# Substitutions in a minibinder against an NAD(P)H-dependent oxidoreductase from Brachyspira

The target is an NAD(P)H-dependent oxidoreductase from Brachyspira, possibly one domain of a longer protein.

Target sequence: MKILLIFAHSHWKDSKVNSKLLQSIKDFDNVTIHNLSDIYNENKISKDNIKDEIELLKKSDKIIFQFPLYWFSTPSILKEWQDTVLSALLHSDDNKFLEGKSFQIITTTGGDKSHYDSLEFDINSLLSPITSSFKHFGLNIEDTLCFYGNKEDSIDLNEYHKCFK

Starting binder sequence: SKMSDEEIIEILKEAQKIFLNYQKSLLERKEKNGDDNYEFRKKYYKLSQKAIRELFKQNKDGEISPEELYKIMMGES

In silico complex, binder last:
Amino acid sequence: MKILLIFAHSHWKDSKVNSKLLQSIKDFDNVTIHNLSDIYNENKISKDNIKDEIELLKKSDKIIFQFPLYWFSTPSILKEWQDTVLSALLHSDDNKFLEGKSFQIITTTGGDKSHYDSLEFDINSLLSPITSSFKHFGLNIEDTLCFYGNKEDSIDLNEYHKCFK
Amino acid sequence: SKMSDEEIIEILKEAQKIFLNYQKSLLERKEKNGDDNYEFRKKYYKLSQKAIRELFKQNKDGEISPEELYKIMMGES
Repeated sequence: MKILLIFAHSHWKDSKVNSKLLQSIKDFDNVTIHNLSDIYNENKISKDNIKDEIELLKKSDKIIFQFPLYWFSTPSILKEWQDTVLSALLHSDDNKFLEGKSFQIITTTGGDKSHYDSLEFDINSLLSPITSSFKHFGLNIEDTLCFYGNKEDSIDLNEYHKCFK
Repeated sequence: SKMSDEEIIEILKEAQKIFLNYQKSLLERKEKNGDDNYEFRKKYYKLSQKAIRELFKQNKDGEISPEELYKIMMGES
């Protein structure tokens, strides 16, 4: 199964959790690590870039968004990706290739799980505008995996790696 | 260096103001251009604002500390 990991993190090399997660999969032959924050320095995605992004999607069986959760939101470059790439696919005559692929969110937080559990809604509800967009294109939505509390020593790498099988 | 509770809350209030202004300008840009992503952006704005208001209320009620609120909103991971 070919997996496209769309990763966004402005300071990922200095991160505790995300740098460890990426390091653990760097040698997976079936995974393309596509780091938007390194590629698109100015938070802009051109029309030529959009074509390249669509070709990556075509080659993949599963798409994963991975990002730290800031202000209950994605990093800005990932918003730009959605605004440009998904918009282009919506207006394209050639978007049926998305049907039957899988989509999953993997996110990380600075706050402990109990703080998010105290809210009146779960993390899946908060992220539903993203998952609903991919569901609209006919992708199968897998459950969100969340790593809470910025605790790199307590990361369950087995759970993370299951997303890449 | 360790920030005081007052310093933490002031930073969070200023960051919230910047975040709200950014979201507002983004929605105005999307609406003006007739962008299909306007409804998607509007949903993000609404959900994020609801979550933020709830956590600030928990801080005001003493259920979470200013440091905990900072970790939730801006903690690097």

All structures and binding outcomes described here are computed, not measured, and whether any of these designs really binds is unknown.

## Phenylalanine in place of Leu55

The parent sequence, meaning the best design so far, is at first the starting binder. Its Leu55, on the second helix, sits against target residues Phe72 and Leu119. This design puts phenylalanine there.

The substitution is predicted to be deleterious, and the parent sequence stays as it is. The model does not settle on a reliable placement for Phe55, so its contacts cannot be described. One plausible reading is that the larger aromatic ring is harder to accommodate than leucine in this greasy spot.

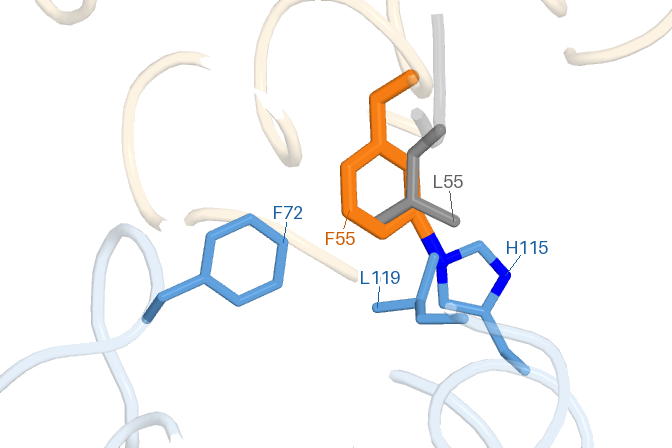
Phenylalanine in place of binder Leu55, with the old side chain in gray, the new one in orange and target residues Phe72, His115 and Leu119 in blue. Here and below, any dashes link polar atoms that lie close in one sampled model; the description keeps to bonds found in a majority of the models.

## Glutamine in place of Tyr44, with methionine in place of Ile72

Two substitutions are made together. Tyr44, on the second helix, lies against target Pro129 and Ile130. Ile72, on the third helix, lies against target His115 and Tyr116.

The pair is predicted to be strongly beneficial, and both changes enter the parent sequence. Gln44 keeps its neighbors Pro129 and Ile130, while Met72 keeps His115 and Tyr116 and adds a hydrogen bond from its own backbone to Tyr116. Elsewhere, binder Leu12 now reaches target Trp71 and Ser48 reaches Phe72. The new backbone bond may contribute, but this design alone cannot divide the gain between the two positions.

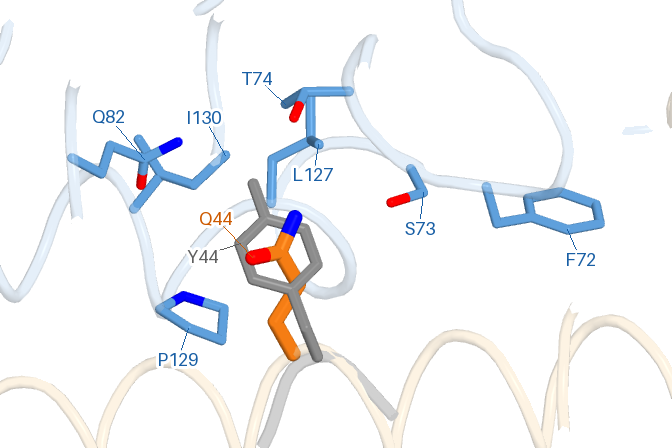
Glutamine in place of binder Tyr44, near target residues Phe72, Gln82, Pro129 and Ile130.

## Phenylalanine in place of Leu12

Leu12, on the first helix, rests against target Trp71 in the parent sequence. Phenylalanine offers a larger, aromatic surface at the same position.

This substitution is predicted to be neutral, and leucine is retained. Phe12 holds no lasting contact with the target, and binder Gln16 also loses its contact with Trp71. Against that, binder Asn37 and Gln58 gain side-chain hydrogen bonds to the target backbone at Gln82 and Ser118. These gains may offset the losses at Trp71.

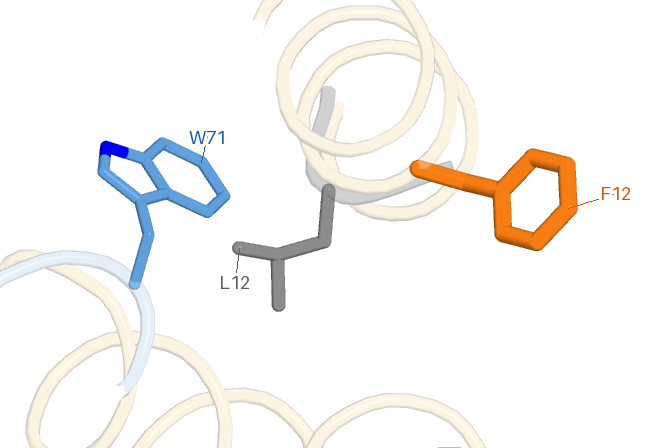
Phenylalanine in place of binder Leu12, beside target Trp71.

## Arginine in place of Gln44, with methionine in place of Lys50

Both positions are on the second helix. Gln44 touches target Pro129 and Ile130, and Lys50 lies along target Phe121. The design makes position 44 positively charged and removes the charge at position 50.

The combination is predicted to be deleterious, so neither change is kept. Arg44 forms a salt bridge, a pairing of opposite charges, with target Asp83, but binder Arg41 loses its own salt bridge with that same residue. Arg44 also leaves Ile130, while Met50 still touches Phe121. A likely reading is that the new charge pairing replaces an existing one rather than adding to it. The separate effects of the two substitutions remain unknown.

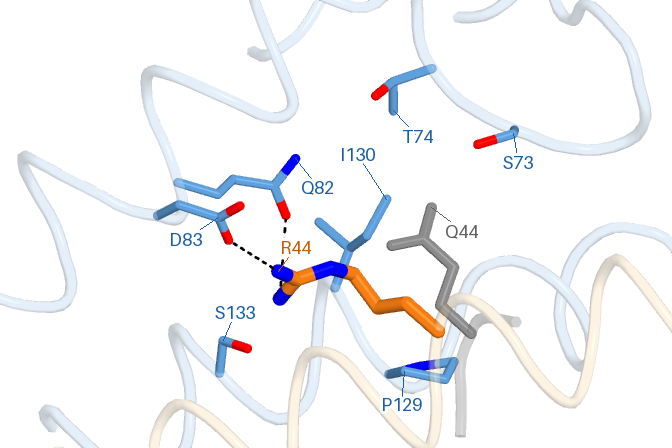
Arginine in place of binder Gln44, near target residues Gln82, Asp83, Pro129 and Ile130.

## Aspartate in place of Lys71

Lys71, on the third helix, meets the target through its backbone, which hydrogen-bonds with the backbone of target Gly111. Its side chain has no listed contact. Aspartate reverses the charge.

The substitution is predicted to be deleterious, and lysine stays. The backbone bond to Gly111 survives, so the contacts do not explain the result.

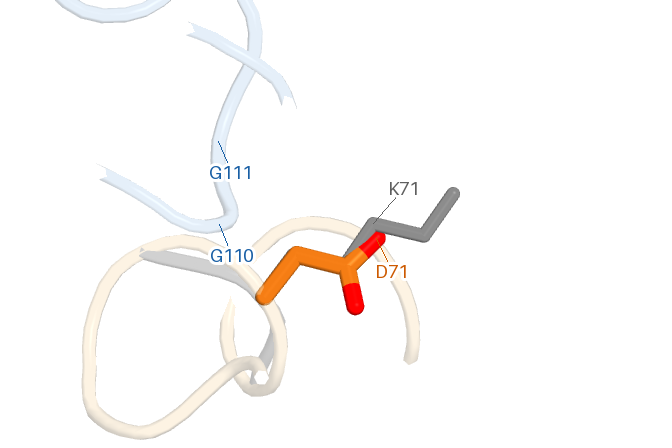
Aspartate in place of binder Lys71, near target residues Gly110 and Gly111.

## Isoleucine in place of Met72

This design restores the starting residue at position 72 while leaving Gln44 in place, so it tests methionine on its own. Met72 touches target His115 and Tyr116 and hydrogen-bonds to Tyr116 through its backbone.

Returning to isoleucine is predicted to be deleterious, and methionine is kept. Ile72 still touches His115 and Tyr116, and even reaches target Phe72, but the backbone hydrogen bond to Tyr116 is gone. Its loss is a plausible cause, since the greasy contacts are otherwise maintained. Methionine therefore appears to favor predicted binding when glutamine occupies position 44.

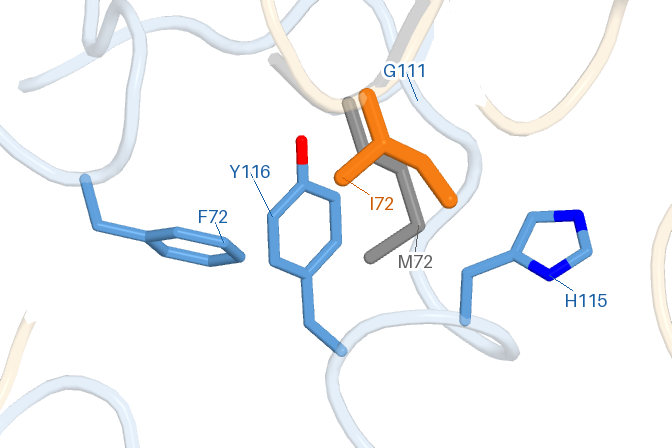
Isoleucine in place of binder Met72, near target residues Phe72, Gly111, His115 and Tyr116.

## Serine in place of Ala15

Ala15, on the first helix, is a small residue resting against target Trp71. Serine is nearly the same size but adds a polar hydroxyl group.

The substitution is predicted to be probably deleterious, a less certain call than most, and alanine stays. Ser15 still touches Trp71 and gains no hydrogen bond to the target. Placing a polar group against an aromatic surface without a new partner may carry a small cost.

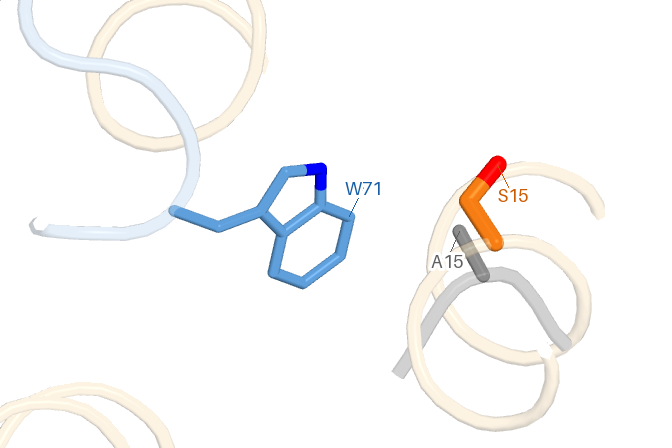
Serine in place of binder Ala15, beside target Trp71.

## Tyrosine in place of Arg41

Arg41, on the second helix, lies against target Lys79 and forms a salt bridge with target Asp83. Tyrosine can still form hydrogen bonds, but it carries no positive charge.

This change is predicted to be deleterious, and arginine is retained. Tyr41 touches both Lys79 and Asp83 and hydrogen-bonds to Asp83 and to the backbone of Lys79. The side chain is thus well occupied, yet the salt bridge is lost. The likely inference is that a positive charge facing Asp83 matters more here than additional hydrogen bonding.

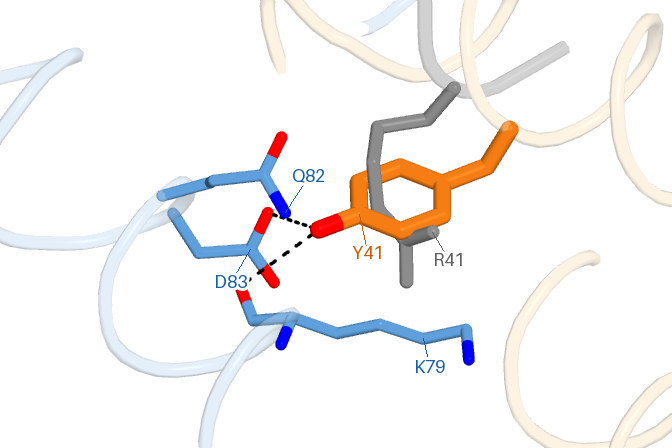
Tyrosine in place of binder Arg41, near target residues Lys79, Gln82 and Asp83.

## Glutamate in place of Gln44

Gln44 is uncharged and lies against target Pro129 and Ile130. Glutamate has a similar size but brings a negative charge, with target Lys79 nearby.

The substitution is predicted to be neutral, and glutamine remains. Glu44 forms a salt bridge with Lys79 and keeps Pro129, but gives up Ile130. Binder Arg41 also comes close to Lys79, placing two positive charges near each other. The attraction gained may be balanced by these less favorable changes.

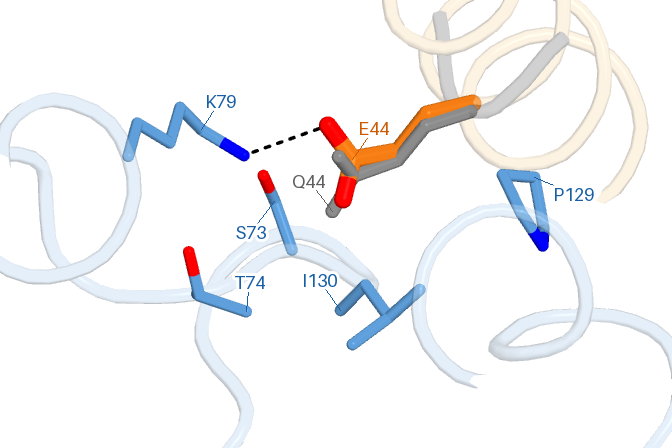
Glutamate in place of binder Gln44, near target residues Lys79, Pro129 and Ile130.

## Leucine in place of Gln16

Gln16, on the first helix, touches target Trp71 with a polar side chain. Leucine presents a hydrophobic one instead.

This design is predicted to be neutral, so the parent sequence does not change. Leu16 still meets Trp71, but binder Leu12 no longer does. One hydrophobic contact may simply be taking the place of another on the same aromatic residue.

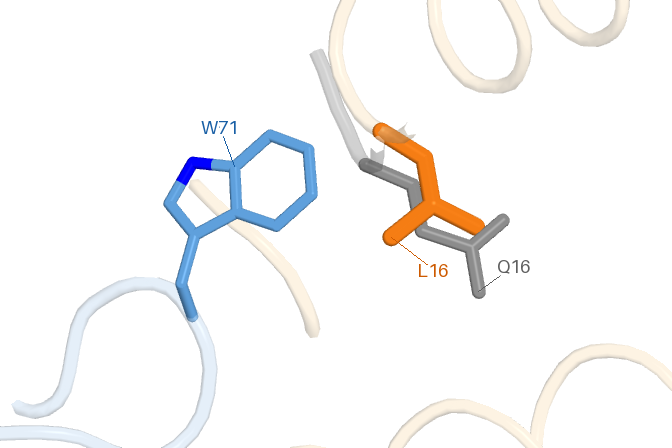
Leucine in place of binder Gln16, beside target Trp71.

## Tyrosine in place of Asn37

Asn37, near the start of the second helix, hydrogen-bonds to target Asp83. Tyrosine is much larger and can cover more of the surface.

Here too the change is predicted to be neutral, and asparagine is kept. Tyr37 exchanges the bond to Asp83 for one to target Gln82, and spreads over Gln82, Asp83, Leu86 and Ser133. The broader contact brings no predicted gain, perhaps because it comes at the expense of the bond to Asp83.

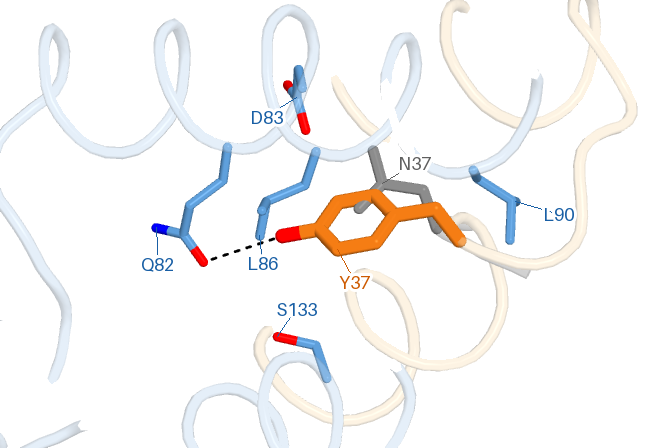
Tyrosine in place of binder Asn37, near target residues Gln82, Asp83, Leu86 and Ser133.

## Phenylalanine in place of Lys50, with glutamine in place of Glu54

Lys50 lies along target Phe121. Glu54, one turn further along the second helix, touches target Leu119 and Glu120 and hydrogen-bonds to the backbone of Glu120, although its negative charge is also close to that of Glu120.

Together the substitutions are predicted to be deleterious, and both are dropped. Phe50 keeps the contact with Phe121. Gln54 retains Leu119 but loses Glu120, including the hydrogen bond to its backbone. Losing that bond, or the positive charge at position 50 near an acidic residue, could account for the result, but the pair does not show which matters.

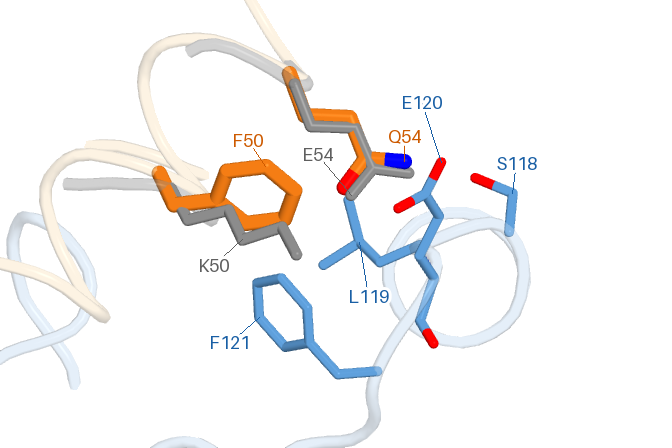
Phenylalanine in place of binder Lys50 and glutamine in place of Glu54, near target residues Leu119, Glu120 and Phe121.

## Arginine in place of Lys50

This design changes position 50 alone. Lys50 touches target Phe121 but has no listed salt bridge. Arginine keeps the positive charge on a different, larger side chain.

The substitution is predicted to be beneficial, and Arg50 joins Gln44 and Met72 in the parent sequence. Arg50 stays against Phe121 and adds a salt bridge with target Glu120. This opposite-charge pairing is the likely source of the improvement. Binder Asn37 also gains a hydrogen bond to the backbone of target Gln82.

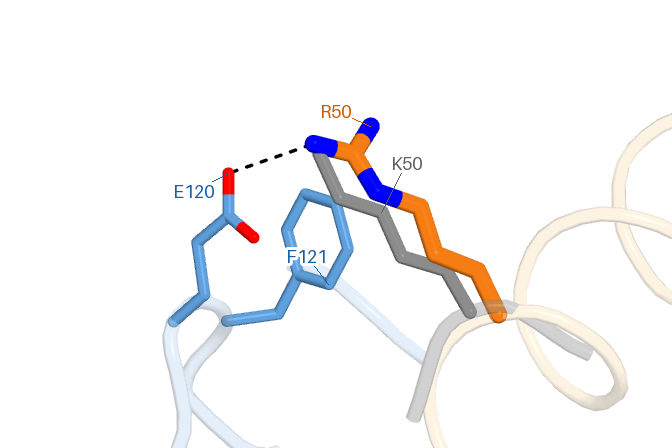
Arginine in place of binder Lys50, near target residues Glu120 and Phe121.

## Serine in place of Asp35, with leucine in place of Ile52

Asp35 lies in the loop before the second helix, where it hydrogen-bonds to target Ser87 and His91 and also touches Leu90. Ile52, on the second helix, sits against target Trp71 and Phe72.

The pair is predicted to be strongly deleterious, and neither change is carried forward. Ser35 retains only a marginal contact with Ser87, whereas Leu52 keeps both aromatic neighbors. The shorter, uncharged serine is therefore the more obvious suspect, but the two effects are not separated.

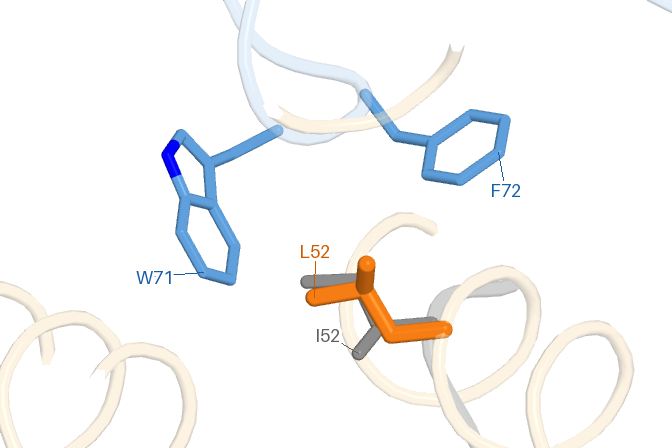
Leucine in place of binder Ile52, near target residues Trp71 and Phe72.

## Histidine in place of Arg50, with asparagine in place of Glu54

Arg50 pairs with target Glu120 and touches Phe121. Glu54 contacts Leu119 and Glu120 and hydrogen-bonds to the latter's backbone. Both binder residues are replaced by shorter ones.

The combination is predicted to be neutral, and the parent sequence is unchanged. His50 keeps Phe121 and exchanges the salt bridge for a hydrogen bond to Glu120, while Asn54 makes only slight contact with the target. The retained polar link at position 50 may help to hold the balance, though compensation between the two changes cannot be excluded.

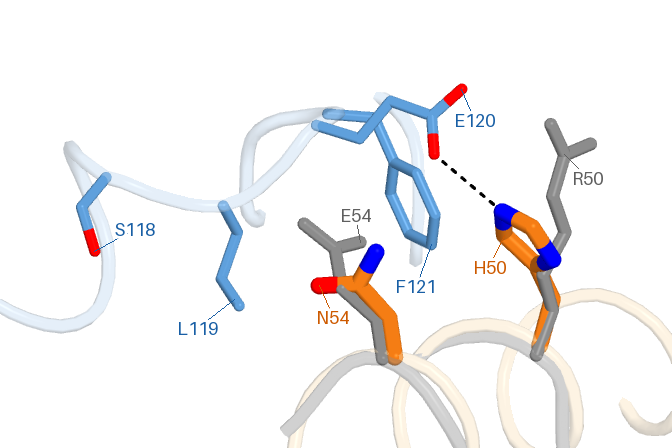
Histidine in place of binder Arg50 and asparagine in place of Glu54, near target residues Leu119, Glu120 and Phe121.

## Leucine in place of Met73

Met73, on the third helix, lies against target Trp71 and Phe72, and its backbone hydrogen-bonds with that of Trp71. Leucine is also hydrophobic, but it is branched and lacks sulfur.

The substitution is predicted to be deleterious, and methionine stays. Leu73 reproduces all of these contacts, so the local picture does not explain the result. Some contacts made by other binder residues, including Phe19 with Ser73 and Lys30 with Asp83, disappear.

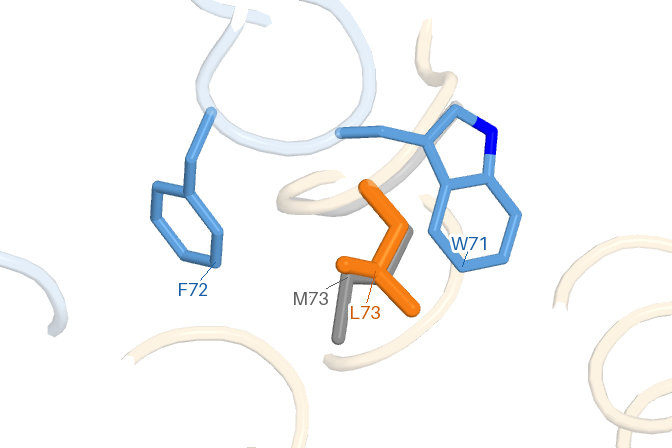
Leucine in place of binder Met73, near target residues Trp71 and Phe72.

## The final sequence

The best design carries glutamine at position 44, arginine at position 50 and methionine at position 72. Taken together, these changes are predicted to be strongly beneficial relative to the starting binder.

Final binder sequence: SKMSDEEIIEILKEAQKIFLNYQKSLLERKEKNGDDNYEFRKKQYKLSQRAIRELFKQNKDGEISPEELYKMMMGES

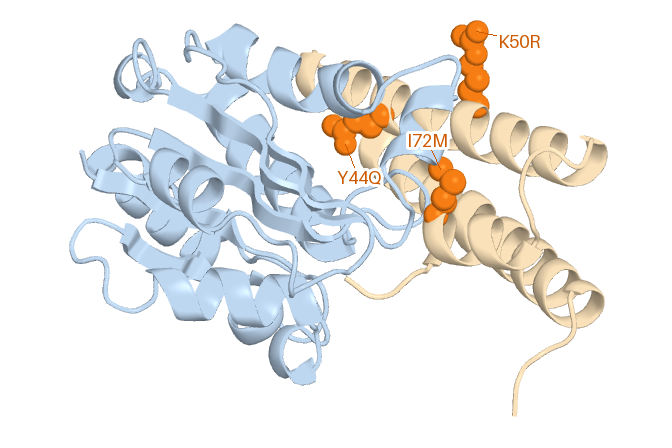
The whole final complex, with the target in pale blue, the binder in pale orange and the side chains that differ from the start shown as orange spheres.

## What this target wants from a binder

The predictions favor a hydrophobic center around target Trp71 and Phe72, covered by binder Leu12, Ala15, Phe19, Ile52, Leu55 and Met73. Fit seems to matter as much as greasiness: phenylalanine is unfavorable at position 55, leucine is unfavorable at 73, and polar serine is probably unfavorable at 15. Positions 12 and 16 are more tolerant of the changes tried.

Around this center, charge should match the target. Arginine at position 41 suits Asp83, and tyrosine is a poor substitute despite its hydrogen bonds. Arginine at position 50 suits Glu120 and is predicted to be better than lysine. Histidine appears tolerable there, but only in a design that also changes position 54. Asp35, facing Ser87 and His91, is worth preserving, although its replacement was tested only alongside a change at Ile52.

At position 44, beside Pro129 and Ile130, glutamine and glutamate are predicted to perform alike, so a salt bridge with Lys79 is no guarantee of improvement. Arginine there looks doubtful, having been tried only with a second change. At position 72, methionine is favored over isoleucine beside His115 and Tyr116. Lys71 is best left alone, although the contacts do not show why. The broader caution is to avoid trading away an existing charge pair or hydrogen bond merely to cover more surface.